The target is a YhbY family RNA-binding protein from Anaerococcus.

Target sequence: MLTGKQRAFLKQEAHDFKPIINIGKFSVTDDLIKAIDEALQARELIKIKILNNNMDDQDEIIDTIIEKTSSEFISHLGSIFTLYRKNDDNKYGL

Starting minibinder: MNKQEQIEAVESIIDALNKLAEINSEEAKAESGFLSAKHRKIDSVILAMKEIAEKLLKEIKAQ

All structures here, and all verdicts on whether binding rises, falls or holds steady, are computed rather than measured.

## Step 1: Leu35

Leu35, in the binder's loop, rests against the target's Arg7 and Phe73. Changing Leu35 to Glu is expected to reduce affinity sharply, and the starting design remains the running best. The variant cannot be placed reliably on the target, probably because a charged carboxylate is a poor partner for the ring of Phe73.

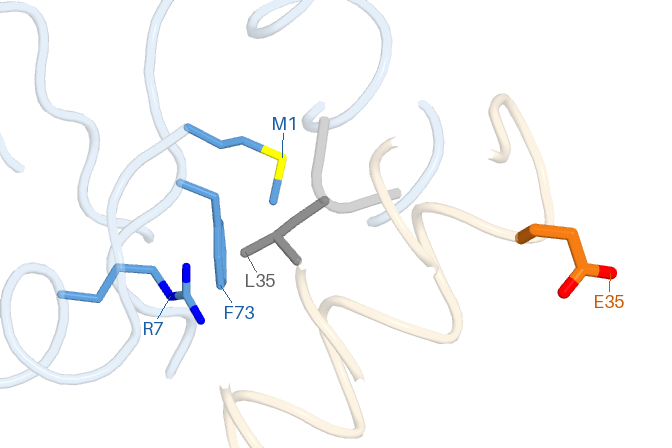
Leu35 to Glu, overlaid on the earlier pose, with the old side chain gray, the new one orange, and target residues Met1, Arg7 and Phe73 blue. The close-ups each come from a single predicted structure, whose polar contacts are dashed; a bond that most other predictions lack is treated as absent in the text.

## Step 2: Phe34 and Arg40

This step combines Phe34 to Leu in the loop with Arg40 to Ala in helix 2. Phe34 lies against target Asp63, Ile66 and Glu67. Arg40 forms salt bridges with target Asp59 and Asp63, hydrogen-bonds to the Asp59 backbone, and contacts Ile62 and Phe73.

The modelled interaction gets much weaker, and the pair is dropped. No dependable binding geometry emerges. Losing the arginine's network is a plausible cause, but the two effects cannot be separated.

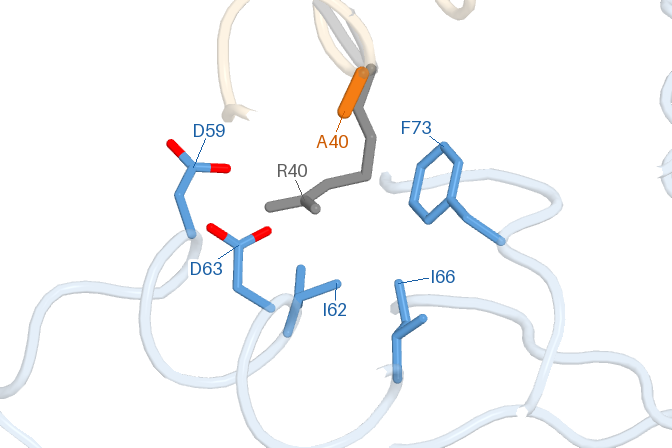
Arg40 to Ala, overlaid on the earlier pose, beside target Asp59, Ile62, Asp63 and Phe73.

## Step 3: Asn18 and Leu35

Asn18 to His alters a helix 1 residue that grazes target Lys5, while Leu35 to Met alters the contact with target Arg7 and Phe73. Predicted binding is essentially unchanged, and neither is kept. His18 finds no lasting partner, whereas Met35 preserves both of leucine's contacts. Together with step 1, this suggests that position 35 needs nonpolar character more than one exact shape.

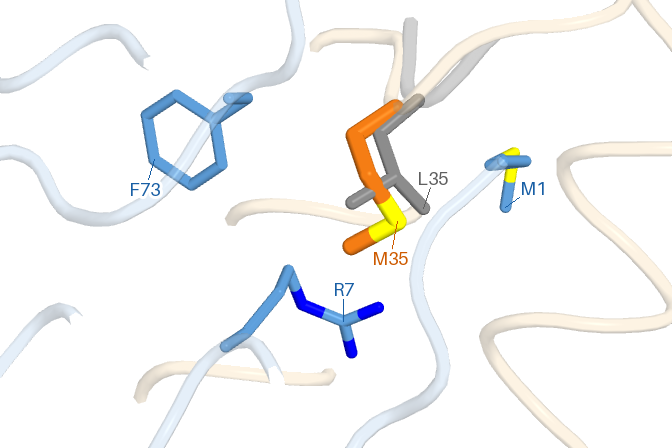
Leu35 to Met, with target Met1, Arg7 and Phe73.

## Step 4: Ser36 and Arg40

Ser36 to His changes a loop residue that only brushes target Asp63, and Arg40 to Met changes the partner of target Asp59 and Asp63. The variant underperforms badly in silico and is discarded. Its placement on the target is uncertain. Methionine is long but cannot form salt bridges, which may explain the loss, although His36 could contribute.

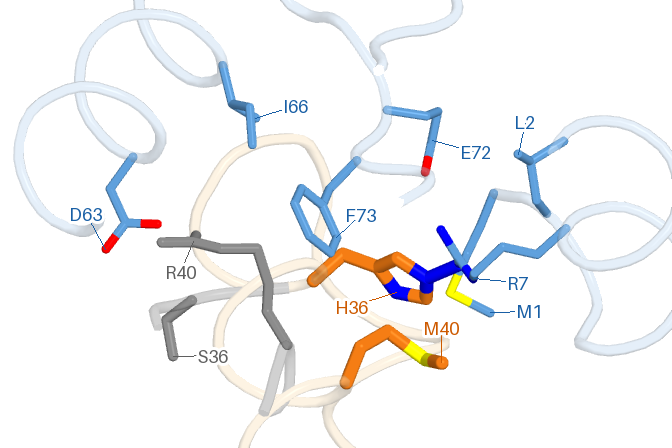
Arg40 to Met and Ser36 to His, with target residues including Arg7, Asp63, Ile66 and Phe73.

## Step 5: Arg40

Arg40 to Ile changes only the binder residue that spans the target's two aspartates, Ile62 and Phe73. It is predicted to impair binding severely, so arginine stays. The variant yields no trustworthy complex. With alanine, methionine and now isoleucine alone all faring poorly, the likely lesson is that nonpolar contact cannot substitute for charge and hydrogen bonding at this acidic patch.

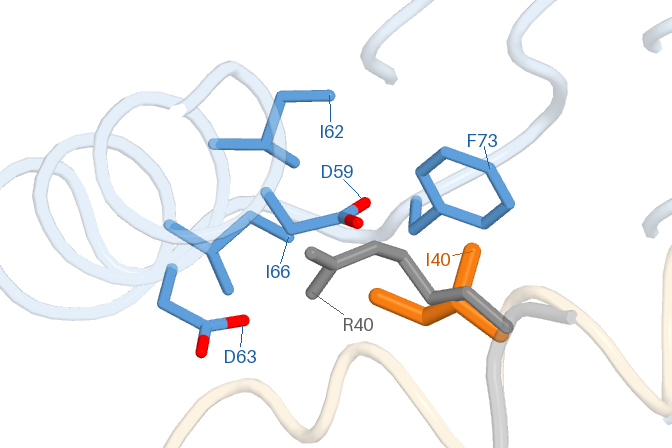
Arg40 to Ile, overlaid on the earlier pose, near target Asp59, Ile62, Asp63 and Phe73.

## Step 6: Leu47

Leu47, in binder helix 2, makes only glancing contact with target Ala8. Leu47 to His is expected to leave affinity about the same and is not adopted. The histidine just reaches target Arg7, while binder Ser25 loses its hydrogen bond to that residue. Position 47 may tolerate the swap because neither side chain is closely engaged here.

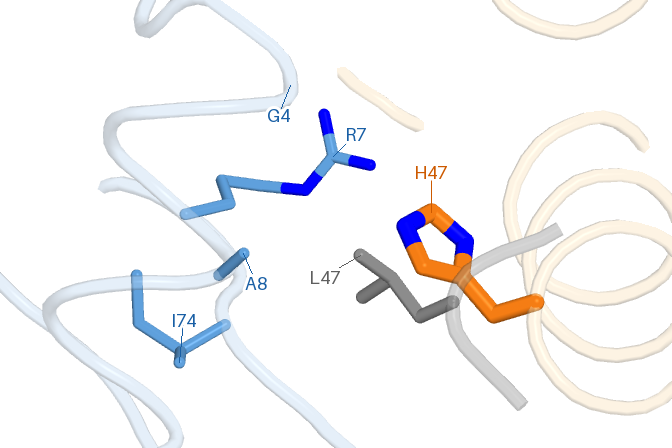
Leu47 to His, with target Gly4, Arg7, Ala8 and Ile74.

## Step 7: Gly33 and Phe34

Two loop replacements come together, Gly33 to Leu and Phe34 to Leu. The glycine skims target Met1, and the phenylalanine covers target Asp63, Ile66 and Glu67. The pair is expected to hurt considerably and is set aside. No clear bound arrangement is found. Leucine may lack the ring's broad surface, or the loop may need glycine's backbone freedom.

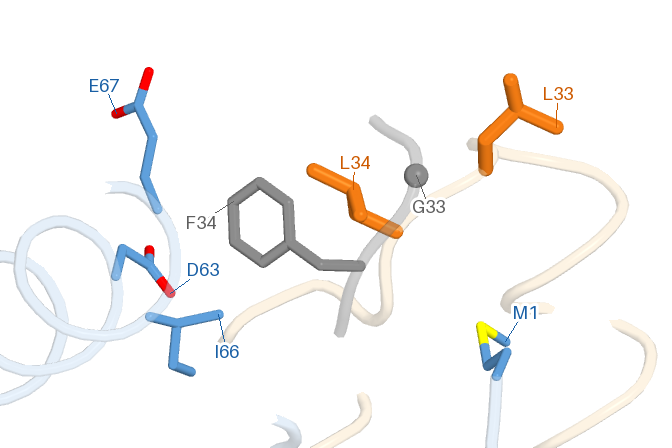
Gly33 to Leu and Phe34 to Leu, with target Met1, Asp63, Ile66 and Glu67.

## Step 8: Lys29

Lys29 to Glu reverses the charge of a helix 1 residue that leans on target Met1. The modelled interaction gets weaker, leaving the starting design as the running best. The new contacts cannot be read with confidence. Glutamate offers less hydrocarbon for packing, and its charge might be unwelcome on a binder that also engages an acidic patch.

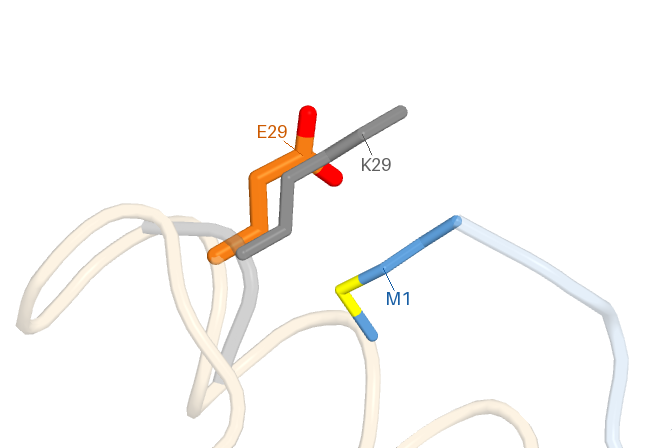
Lys29 to Glu, overlaid on the earlier pose, next to target Met1.

## Step 9: Ser36

Ser36 to Asn modifies the binder loop where it lightly touches target Asp63. This replacement is predicted to improve binding, and the variant becomes the running best. Asn36 touches Asp63 just as lightly, so the contacts do not explain the gain. One possibility is that asparagine, which is common in turns, suits the loop's conformation.

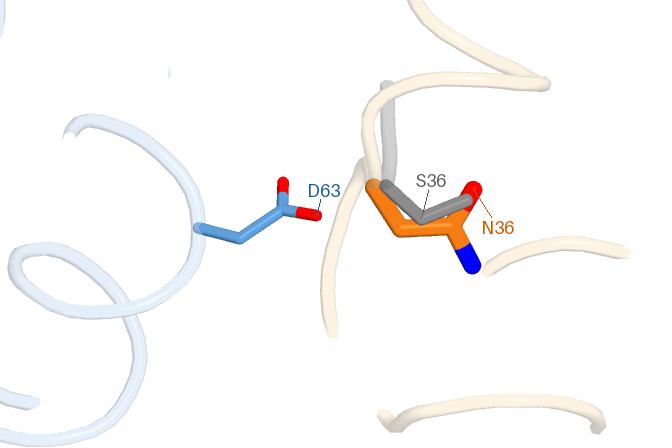
Ser36 to Asn, beside target Asp63.

## Step 10: Lys50 and Glu54

Lys50 to Leu and Glu54 to Met exchange two charged helix 2 residues, neither in steady contact with the target. Together they are expected to enhance affinity greatly, and both join Asn36 in the running best.

Leu50 settles against target Gly4 and Lys5, while Met54 grazes Lys5 and Ala8. Elsewhere on the binder, Ile14 now meets target Lys5, Asn18 hydrogen-bonds to the backbone of target Gly4 and Lys5, and Leu35 loses contact with target Arg7. The added nonpolar surface seems to draw both binder helices onto this target helix, though neither replacement can be credited alone.

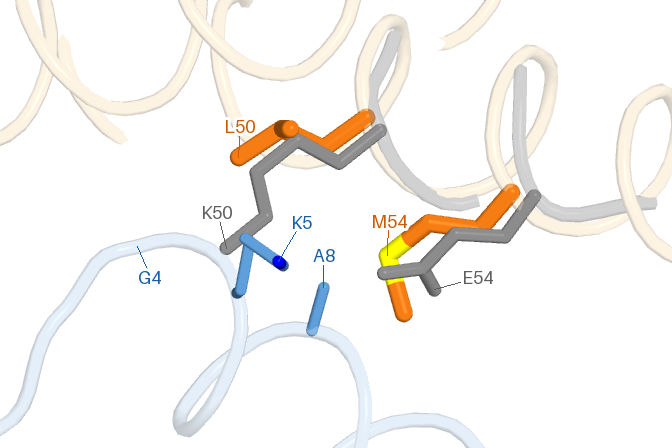
Lys50 to Leu and Glu54 to Met, with the old binder overlaid on the new pose, near target Gly4, Lys5 and Ala8.

## Step 11: Asn18 and Phe34

Asn18 to Thr is paired with Phe34 to Met. Asn18 bonds to the target backbone at Gly4 and Lys5, and Phe34 still sits on target Asp63, Ile66 and Glu67. The variant underperforms the running best by a wide margin in silico and is dropped. It has no well-defined bound position. Threonine may be too short for those hydrogen bonds, and methionine may be a poor substitute for a flat ring.

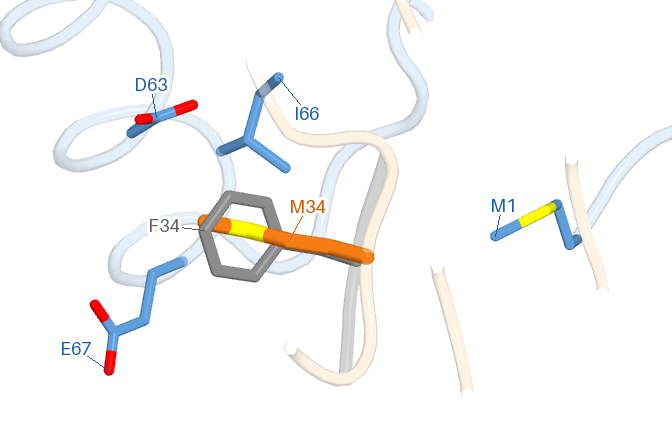
Phe34 to Met, with target Met1, Asp63, Ile66 and Glu67.

## Step 12: Ile14 and Glu51

The replacements are Ile14 to Glu in helix 1 and Glu51 to Tyr in helix 2. Ile14 contacts target Lys5, while Glu51 lies along target Lys11 and forms a salt bridge with it. The combination is expected to reduce affinity and is not kept.

Glu14 retains the Lys5 contact and adds a salt bridge, Tyr51 shifts to target Gln12, and binder Leu47 picks up target Gly4. The new ion pair apparently does not repay what is given up, which includes the pairing with Lys11.

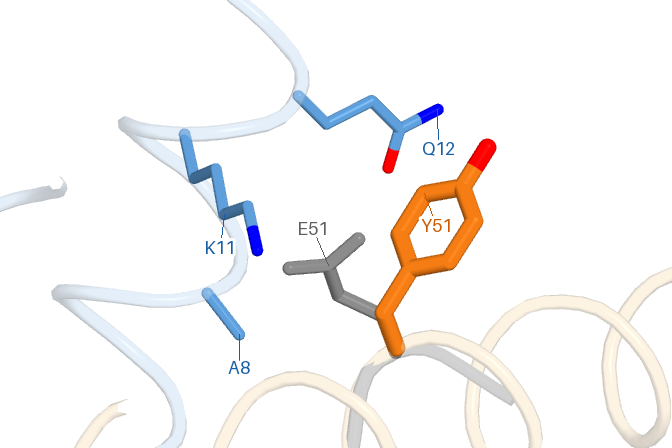
Glu51 to Tyr, with target Ala8, Lys11 and Gln12.

## Step 13: Ala21 and Ala37

Ala21 to Leu in helix 1 accompanies Ala37 to Ser in helix 2. Ala21 scarcely reaches target Gly4 and Arg7. Ala37 nestles against target Asp59 and hydrogen-bonds through its backbone to Asp63. The modelled interaction becomes far weaker, so both alanines stay. No reliable complex is obtained. Leucine could crowd the interface, or serine could disturb a snug fit near binder Arg40.

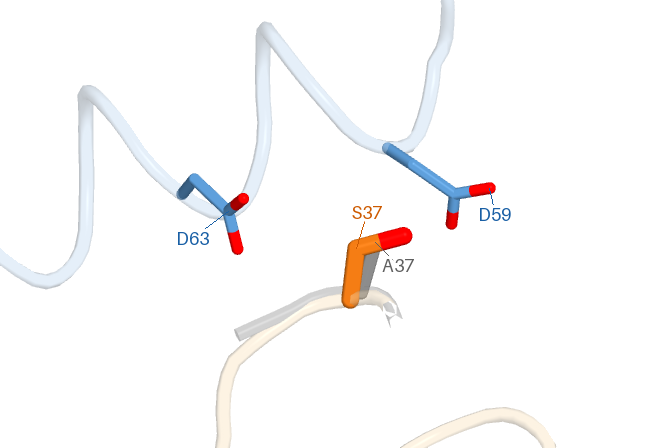
Ala37 to Ser, with target Asp59 and Asp63.

## Step 14: Ser25

In the running best, Ser25 of helix 1 has only marginal contact with target Met1 and Arg7. Ser25 to Val is predicted to make little difference to binding, and serine is retained. Valine does rest against Met1, but this extra contact seems to bring no net benefit.

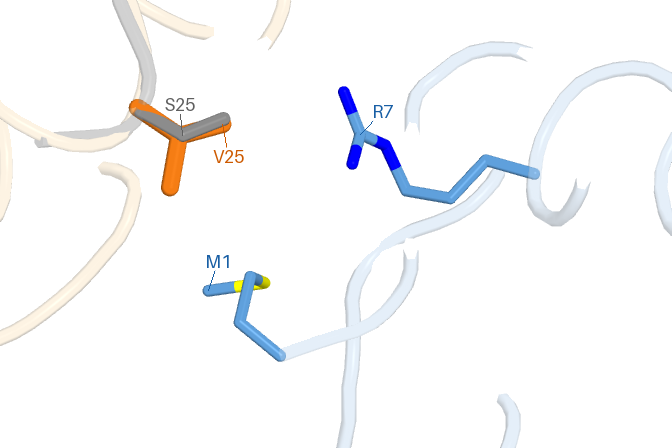
Ser25 to Val, with target Met1 and Arg7.

## Step 15: Leu47

Leu47 to Val shortens a helix 2 side chain that by now lies against target Arg7 and Ala8. It is expected to help and is carried into the running best. Val47 keeps both contacts. In addition, binder Ser25 hydrogen-bonds to target Arg7, binder Asp43 packs against that arginine, and binder Met54 closes onto target Ala8. A compact nonpolar residue probably lets its neighbours approach more closely than leucine or histidine does.

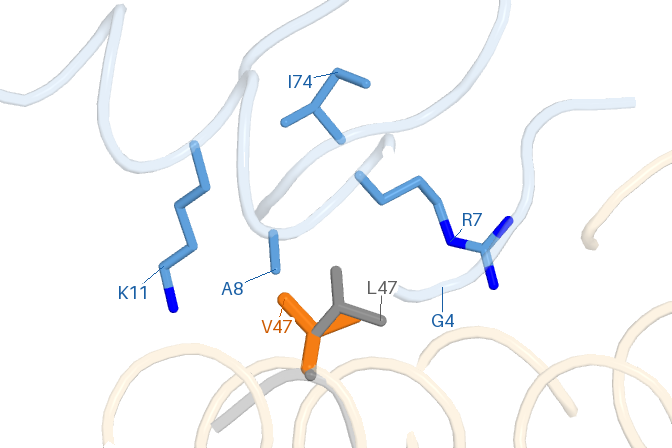
Leu47 to Val, with target Gly4, Arg7, Ala8, Lys11 and Ile74.

## Step 16: Leu50 and Glu51

Leu50 to Lys restores the starting residue, and Glu51 to Asp shortens its neighbour in helix 2. Leu50 covers target Gly4 and Lys5, while Glu51 touches target Ala8 and forms a salt bridge with Lys11. The pair is predicted to impair binding greatly and is rejected.

Neither new residue holds a steady contact. Binder Lys29 gains contact with target Met1, but binder Ile14 leaves target Lys5, and binder Asn18 loses its bonds to the target backbone. This undoes much of step 10, suggesting a role for Leu50, although aspartate's shorter reach may also matter.

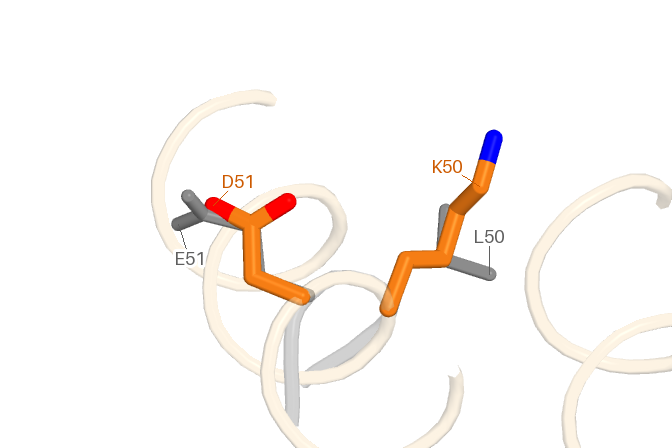
Leu50 to Lys and Glu51 to Asp, with the old binder overlaid on the new pose and no target residue close enough to draw.

## What the predictions favor

The best design overall carries Ser36 to Asn, Leu47 to Val, Lys50 to Leu and Glu54 to Met. It far outperforms the starting design in silico, and its interface is predicted with confidence.

Final sequence: MNKQEQIEAVESIIDALNKLAEINSEEAKAESGFLNAKHRKIDSVIVAMLEIAMKLLKEIKAQ

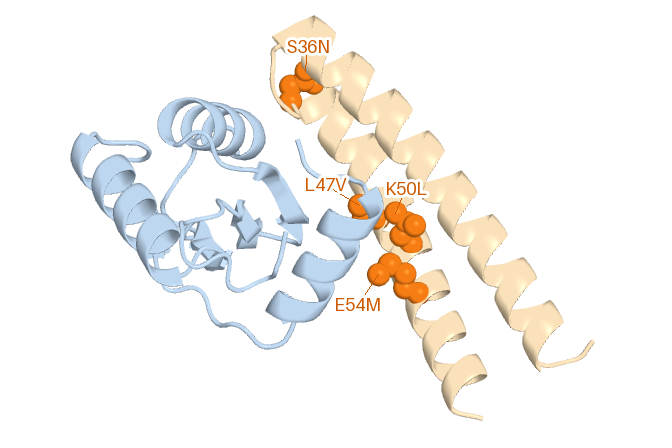
The final complex, with the target pale blue, the binder pale orange, and side chains that differ from the start as orange spheres.

Against the target's Asp59, Asp63 and nearby nonpolar residues, the predictions favor arginine at binder position 40 and a hydrophobic side chain at 35, with asparagine at 36. Aromatic Phe34 and small Ala37 also appear worth keeping, although each is only ever changed alongside another residue.

Along the target helix from Gly4 to Lys11, they favor a nonpolar binder surface made of compact Val47 with Leu50 and Met54, supported by Ile14. Polar binder residues flank it: Asn18 reaches the target backbone, while Asp43 and Glu51 pair with target Arg7 and Lys11, respectively.

The predictions argue against glutamate at binder positions 29 and 35 and against a nonpolar residue at 40. Less directly, they disfavor lysine at 50 and replacements at 51 that give up the salt bridge to target Lys11.